Scientist: What are we starting from, and how does it sit on the target?

The target, a bacterial RelE/ParE family toxin of a type II toxin-antitoxin system: MTYSLRIKASAARELARVDKSQKMRLVLAVDRLTENPHRGQQLKGELTGLRRIRVGDYRVIYEIDAGRLVVLVIRVGHRREIYRR

The starting nanobody: QVQLQESGGGLVQPGGSLRLSCAASGFTFSSYYMNWVRQAPGEGREWVSSIRPNGDITYYADSVKGRFTIARDNVKNTLYLLMDSLKSDDTAVYYCARSPVLVFPFLDLIDSWGQGTQVTVSS

A model of the two together, with the target as the first chain:
């Protein structure tokens, strides 16, 4: 079962600021979520309902809409930045 | 070495259809994402559609979803864009483009461009 991929505008802007080599790794990893979106770690607290994957020093936070078969990328950032408040 | 050559553009009335083709050579076609990007007069380049190396997953801009179909033939090394229900704001130069990964929403991940083919939708 294959999911469609959506990227929130703010996450797209976050991705745009990443250098090209890391951006390619991130985009490849995000694209692969359409095949197995549940492989990411479920998050807790204020981020309950969202999931995370790791790509080197970067993190991608996303949600799964299983009813619509959509993966929505919410945030992309360096591990030191993405968890700040 | 890398060559991408588009064809199939032309003048068509609103509501009409066109099929664009892009002949690829100089690289292992089946190893790359392929993309259609368009540029309307006086505007920046706009991503239209992408397709995975094996063709199993396709991606579309909201403005063309339901009207355009991207396809590839990895035996003939050819990329296609089938455009139906054409509107005046589809008028643009359409480029075939190669990338190692999905380029939506960033065009800077494209590493090779074709020369473009003009599509004009006018009554």
């Amino acid at each position: 079962m294959t999911y469609s991929l959506r990227i929130k505008a703010s996450a797209a802007r976050e991705l745009a600021r990443v250098d090209k080599s890391q951006k390619m790794r991130l985009v490849l990893a995000v694209d692969r979520l359409t095949e197995n979106p549940h492989r990411g770690q479920q998050l807790k607290g204020e981020l309950t309902g969202l999931r995370r994957i790791r790509v080197g020093d970067y993190r991608v936070i996303y949600e799964i809409d299983a009813g619509r078969l959509v993966v929505l990328v919410i945030r992309v950032g360096h591990r030191r930045e993405i968890y700040r408040r | 070495q890398v060559q991408l050559q588009e064809s199939g553009g032309g003048l068509v009335q609103p509501g009409g259809s066109l099929r664009l083709s892009c002949a690829a050579s100089g690289f292992t076609f089946s190893s790359y994402y392929m993309n259609w990007v368009r540029q309307a007069p006086g505007e920046g380049r706009e991503w239209v559609s992408s397709i995975r190396p094996n063709g199993d997953i396709t991606y579309y801009a909201d403005s063309v979803k339901g009207r355009f179909t991207i396809a590839r033939d990895n035996v003939k090394n050819t990329l296609y864009l089938l455009m139906d229900s054409l509107k005046s704001d589809d008028t643009a130069v359409y480029y075939c483009a190669r990338s190692p990964v999905l380029v939506f929403p960033f065009l800077d991940l494209i590493d090779s461009w074709g020369q473009g083919t003009q599509v004009t939708v006018s009554s």

Colleague: All structures and binding effects here are computed, not measured, and may be mistaken. Numbering runs sequentially along each chain, without an antibody scheme.

The binder's CDR3 lies across the target's helices, with hydrophobic side chains on residues such as L15, M24 and V27, and its D108 paired with target K23. Binder Y33 in CDR1, along with R52 and Y59 in CDR2, converges on target D31.

Scientist: The first step is V101N in CDR3, where the valine rests on target M24. Does the binder bind better with it?

Colleague: No, it is predicted to bind far worse. No reliable pose emerges, but a polar amide is probably a poor partner for methionine.

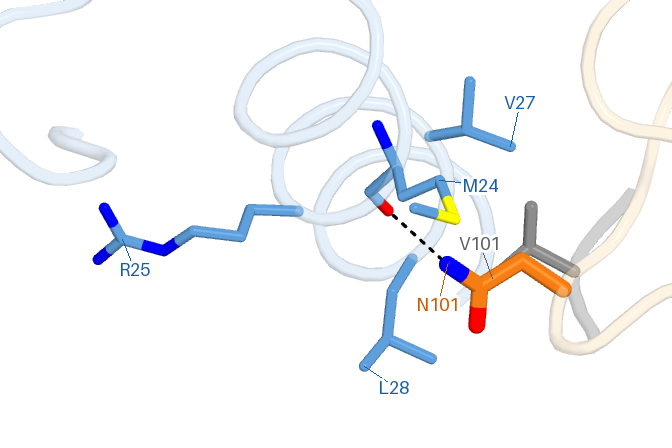
V101N, with the old side chain in gray, the new one in orange, and target M24, R25, V27 and L28 in blue. The close-ups each come from a single predicted structure, whose polar contacts are dashed; the discussion ignores those that don't recur across predictions.

Scientist: Binder L109, also in CDR3, touches target K20 and V27. Is L109D worse at binding than the current lead, our starting design?

Colleague: Yes, it is predicted to be worse, and its placement is uncertain. Despite the nearby lysine, this spot seems to suit a side chain that can lie against carbon atoms.

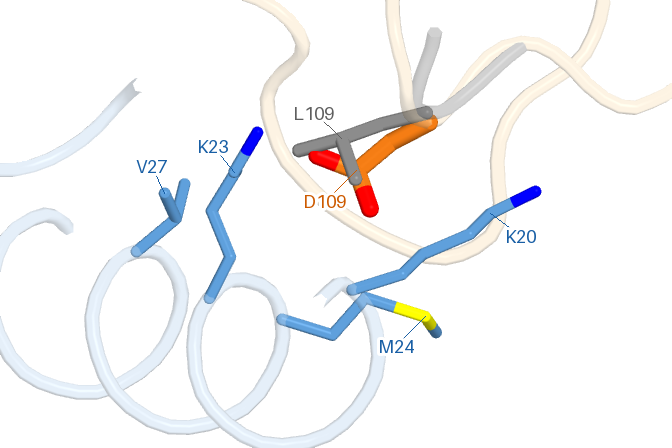
L109D laid onto the earlier design's pose, beside target K20, K23, M24 and V27.

Scientist: In CDR3, D108 makes a salt bridge with target K23 and a backbone hydrogen bond to K20. Does D108Q bring about stronger binding?

Colleague: No, predicted binding weakens sharply. There is no dependable structure, but neutral glutamine cannot form the salt bridge, which suggests the charge matters.

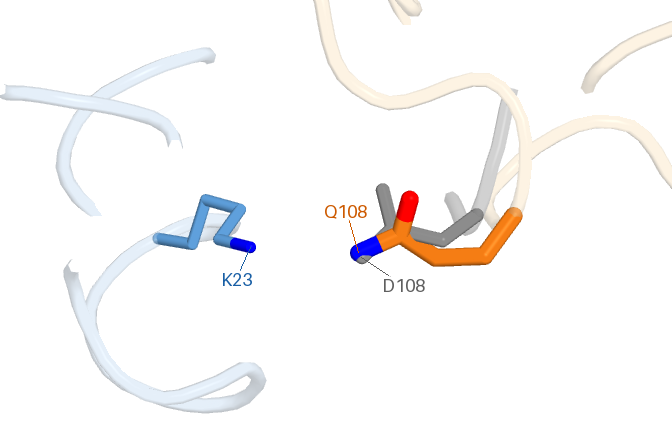
D108Q beside target K23.

Scientist: Binder Y59 hydrogen-bonds to target D31, while L109 leans on K20 and V27. Is binding better with Y59Q and L109Q together?

Colleague: No, the prediction is far worse, with no settled pose. Losing either the tyrosine or the hydrophobic leucine could be responsible.

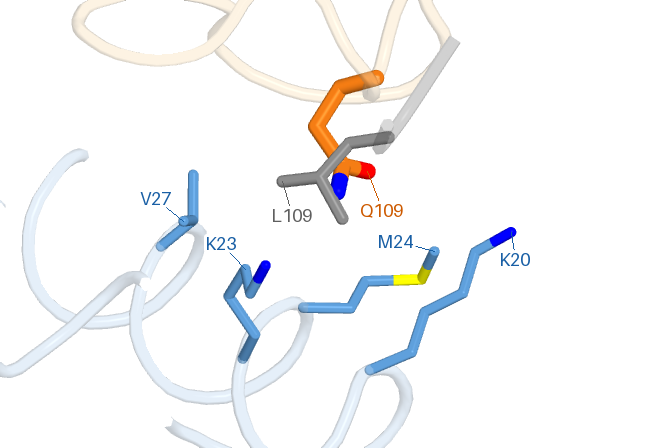
L109Q with target K20, K23, M24 and V27.

Scientist: Binder R52 forms salt bridges with target D31 and E35 and hydrogen-bonds to the D31 backbone. Is R52D worse than the current lead?

Colleague: Yes, it is expected to be far worse. Its contacts are unclear, but an acid facing two other acids probably turns attraction into repulsion.

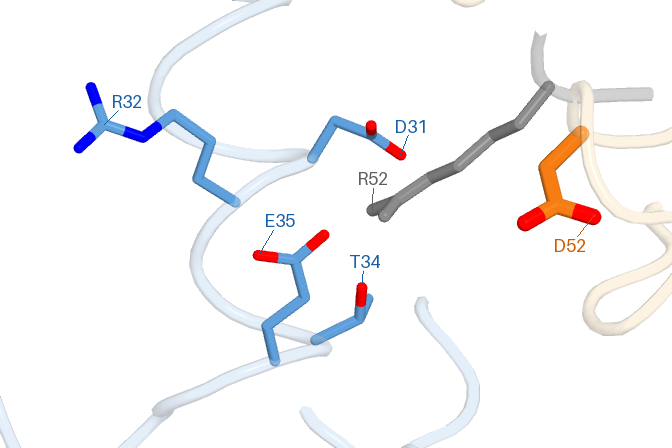
R52D with target D31, R32, T34 and E35.

Scientist: In CDR3, F106 nestles among target A12, L15, A16 and K23, and L109 still meets K20 and V27. Do F106Y and L109Y strengthen binding?

Colleague: No, modelled binding weakens greatly, and no pose is convincing. The hydroxyl at 106 may be costly to bury, or the ring at 109 too bulky; this step cannot separate them.

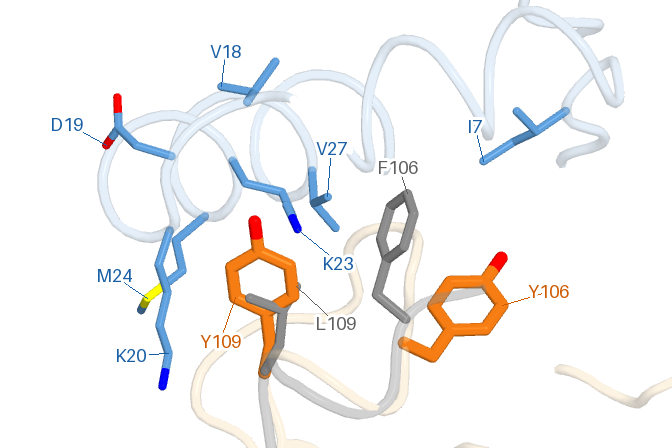
F106Y and L109Y laid onto the earlier design's pose, with target residues including I7, K20, K23, M24 and V27.

Scientist: F104 in CDR3 touches target I7, and binder D108 pairs with K23. Does the nanobody bind better with F104L and D108G?

Colleague: No, it is computed to be far worse, without a trustworthy pose. Glycine removes the charge and may loosen the loop, while leucine offers less surface. Losing the charge could be enough, judging from D108Q.

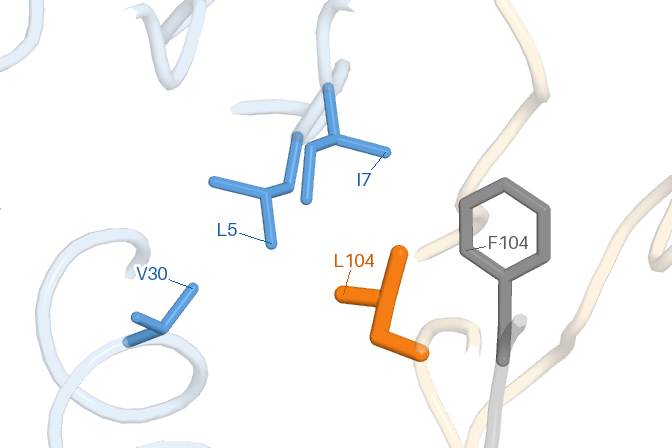
F104L with target L5, I7 and V30.

Scientist: Y59F removes the hydroxyl that bonds to target D31, and F106V shrinks the side chain lying on A12, L15, A16 and K23. Is that variant worse?

Colleague: Yes, far worse in the prediction, and it cannot be placed with confidence. A missing hydrogen bond or a valine too short to reach the target could each explain it.

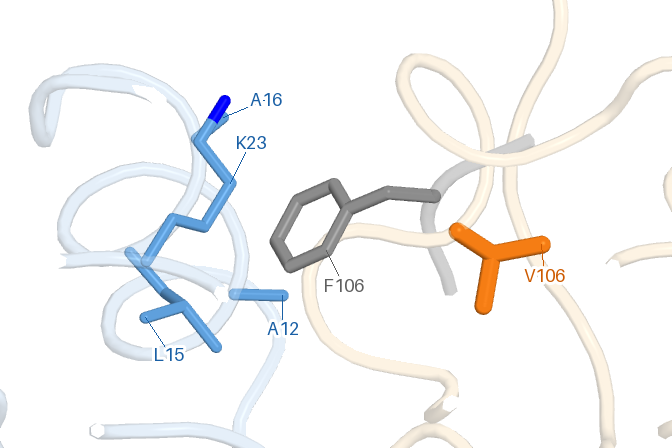
F106V with target A12, L15, A16 and K23.

Scientist: Now take F106L at that same patch, with P100L in CDR3, where the proline touches target M24. Does stronger binding result?

Colleague: No; predicted binding about matches the current lead, so we keep the starting design. Binder L100 still touches M24, though V101 no longer does, and L106 keeps L15, A16 and K23 but loses A12. Leucine seems a passable hydrophobic substitute, although the mutations might offset each other.

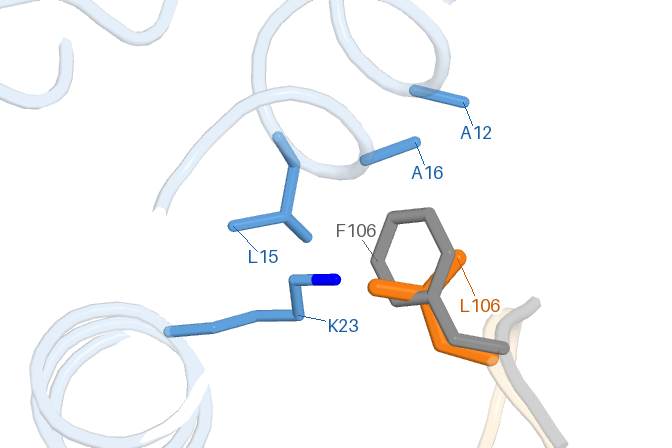
F106L with target A12, L15, A16 and K23.

Scientist: P53 in CDR2 has no consistent contact with the target. Does the binder bind better with P53R?

Colleague: Yes, it is predicted to bind better, and becomes the current lead. R53 forms a salt bridge with target D31, the likely source of the gain.

Its neighbours rearrange too. Binder R52 gives up target E35 and the D31 backbone, and now hydrogen-bonds to T34. Binder Y59 leaves D31 to rest on target L5 and bond to its backbone, while binder I57 picks up target S4.

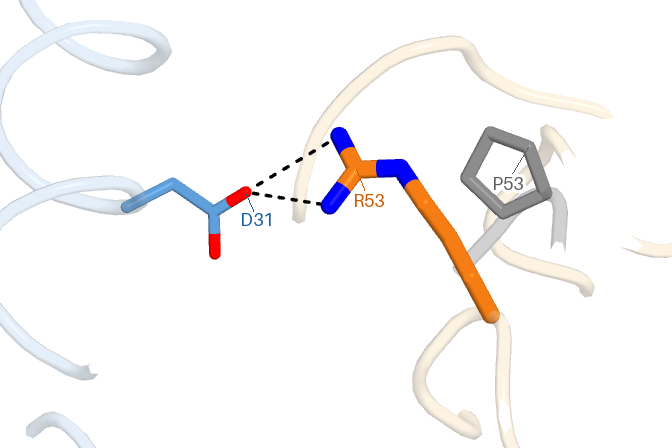
P53R beside target D31.

Scientist: With R53 carried forward, binder Y33 touches and hydrogen-bonds to target D31, and F106 sits on L15, A16 and K23. Is a variant with Y33R and F106Q worse?

Colleague: Yes, it is modelled as far worse, with no clear pose. Glutamine may be too polar for that patch, or another arginine may crowd the area around D31.

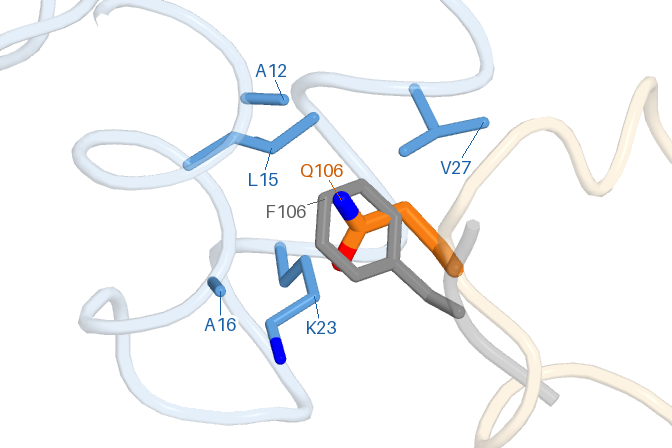
F106Q with target A12, L15, A16, K23 and V27.

Scientist: Binder R52 bonds to target T34, and D108 holds K20 and K23. Do R52Y and D108E bring about stronger binding?

Colleague: No, binding is expected to weaken. Y52 touches target T2 and hydrogen-bonds to E35. E108 keeps the K23 salt bridge and touches K20, but the backbone hydrogen bond goes, and binder L109 loses contact with K23. The longer acid may shift the loop, though the tyrosine could also be to blame.

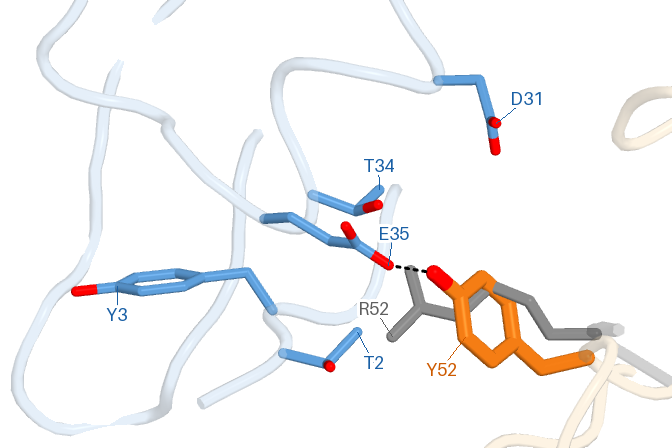
R52Y with target T2, Y3, D31, T34 and E35.

Scientist: In the current lead, V101 lies against target M24, V27 and L28. Is binding better with V101D?

Colleague: No, it is predicted to be far worse, leaving no pose to rely on. As with asparagine, the likely trouble is burying a water-loving group against hydrophobic side chains.

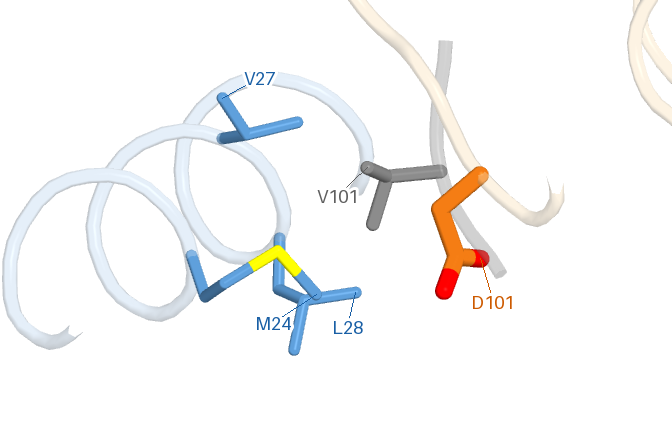
V101D with target M24, V27 and L28.

Scientist: Binder Y59 rests on target L5 and bonds to its backbone. Is Y59L worse than the current lead?

Colleague: Yes, computed binding is far worse. The geometry is unresolved, but leucine has neither the ring's reach nor its hydroxyl, so it probably cannot hold that strand.

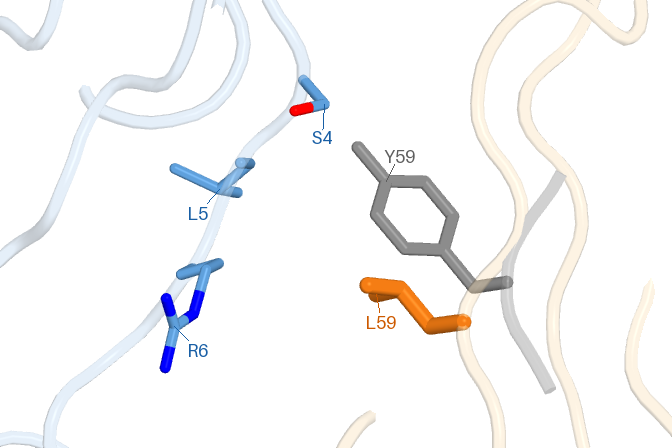
Y59L with target S4, L5 and R6.

Scientist: R52H replaces the arginine bonded to target T34, and V103L changes a CDR3 residue with no stable target contact. Does the pair strengthen binding?

Colleague: Yes, stronger binding is predicted, and both mutations join the current lead. H52 touches target T2, while L103 still makes no lasting contact. Binder F104 gains contacts with target L5, I7 and V27, and Y59 stops packing against L5. Better seating of F104 may explain the gain, but neither mutation can be credited alone.

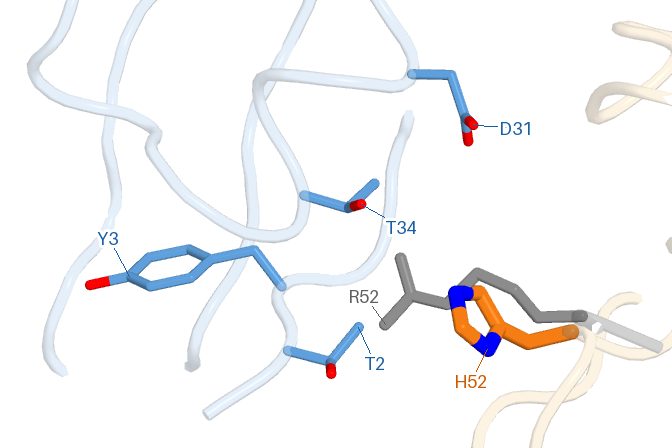
R52H with target T2, Y3, D31 and T34.

Scientist: N54 in CDR2 only grazes target T2, and L102 in CDR3 now rests on L5. Does the binder bind better with N54G and L102P?

Colleague: Yes, the prediction is better, so both are kept. G54 has no regular contact, while P102 touches target L5, V27 and D31. Proline may hold CDR3 in a close-fitting shape, or glycine may ease the CDR2 turn; their shares are unknown.

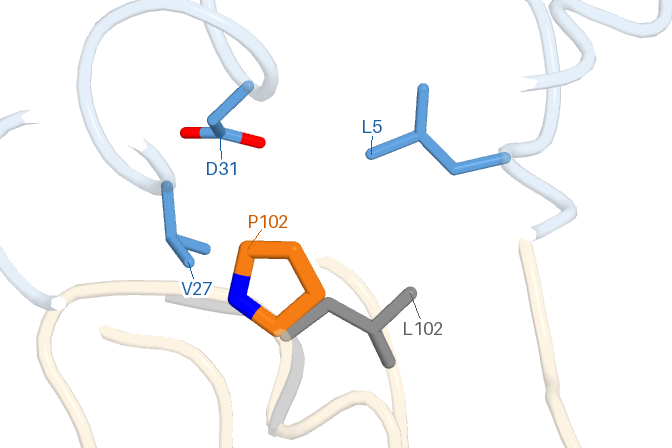
L102P with target L5, V27 and D31.

Scientist: Which design is best overall?

Colleague: The one carrying R52H, P53R, N54G, L102P and V103L. It is predicted to bind far better than the start, with a confidently modelled interface.

Its sequence: QVQLQESGGGLVQPGGSLRLSCAASGFTFSSYYMNWVRQAPGEGREWVSSIHRGGDITYYADSVKGRFTIARDNVKNTLYLLMDSLKSDDTAVYYCARSPVPLFPFLDLIDSWGQGTQVTVSS

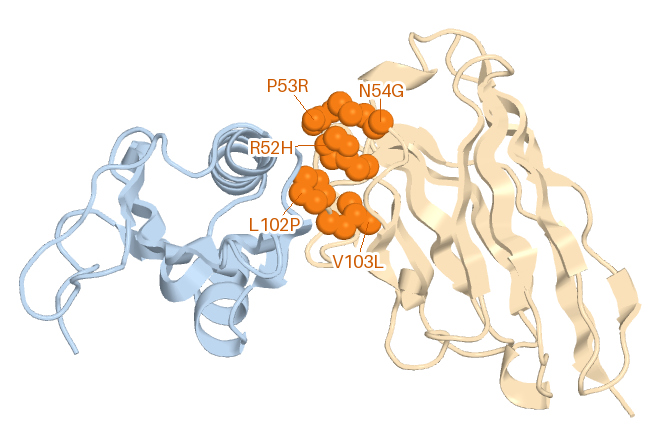
The whole final complex, with the target in pale blue, the binder in pale orange, and side chains that differ from the start as orange spheres.

Scientist: So what does this target want from a binder?

Colleague: The predictions favor a hydrophobic CDR3 flanked by specific polar contacts. Binder P100, V101 and L109 cover the target helix around M24, P102 and F104 span L5 and V27, and F106 sits by L15 and A16, where leucine appears tolerable alongside P100L.

Around that core, they favor arginine at binder position 53 joining Y33 on target D31, tyrosine at 59 for the L5 backbone, and aspartate at 108 for K23. H52 with L103, and G54 with P102, are supported only as pairs.

They argue against polar or acidic side chains at 101, an acid at 109 or 52, neutralizing D108, and trading Y59 for leucine. Variants with tyrosine, valine or glutamine at 106 also fare poorly, though each carries a second mutation.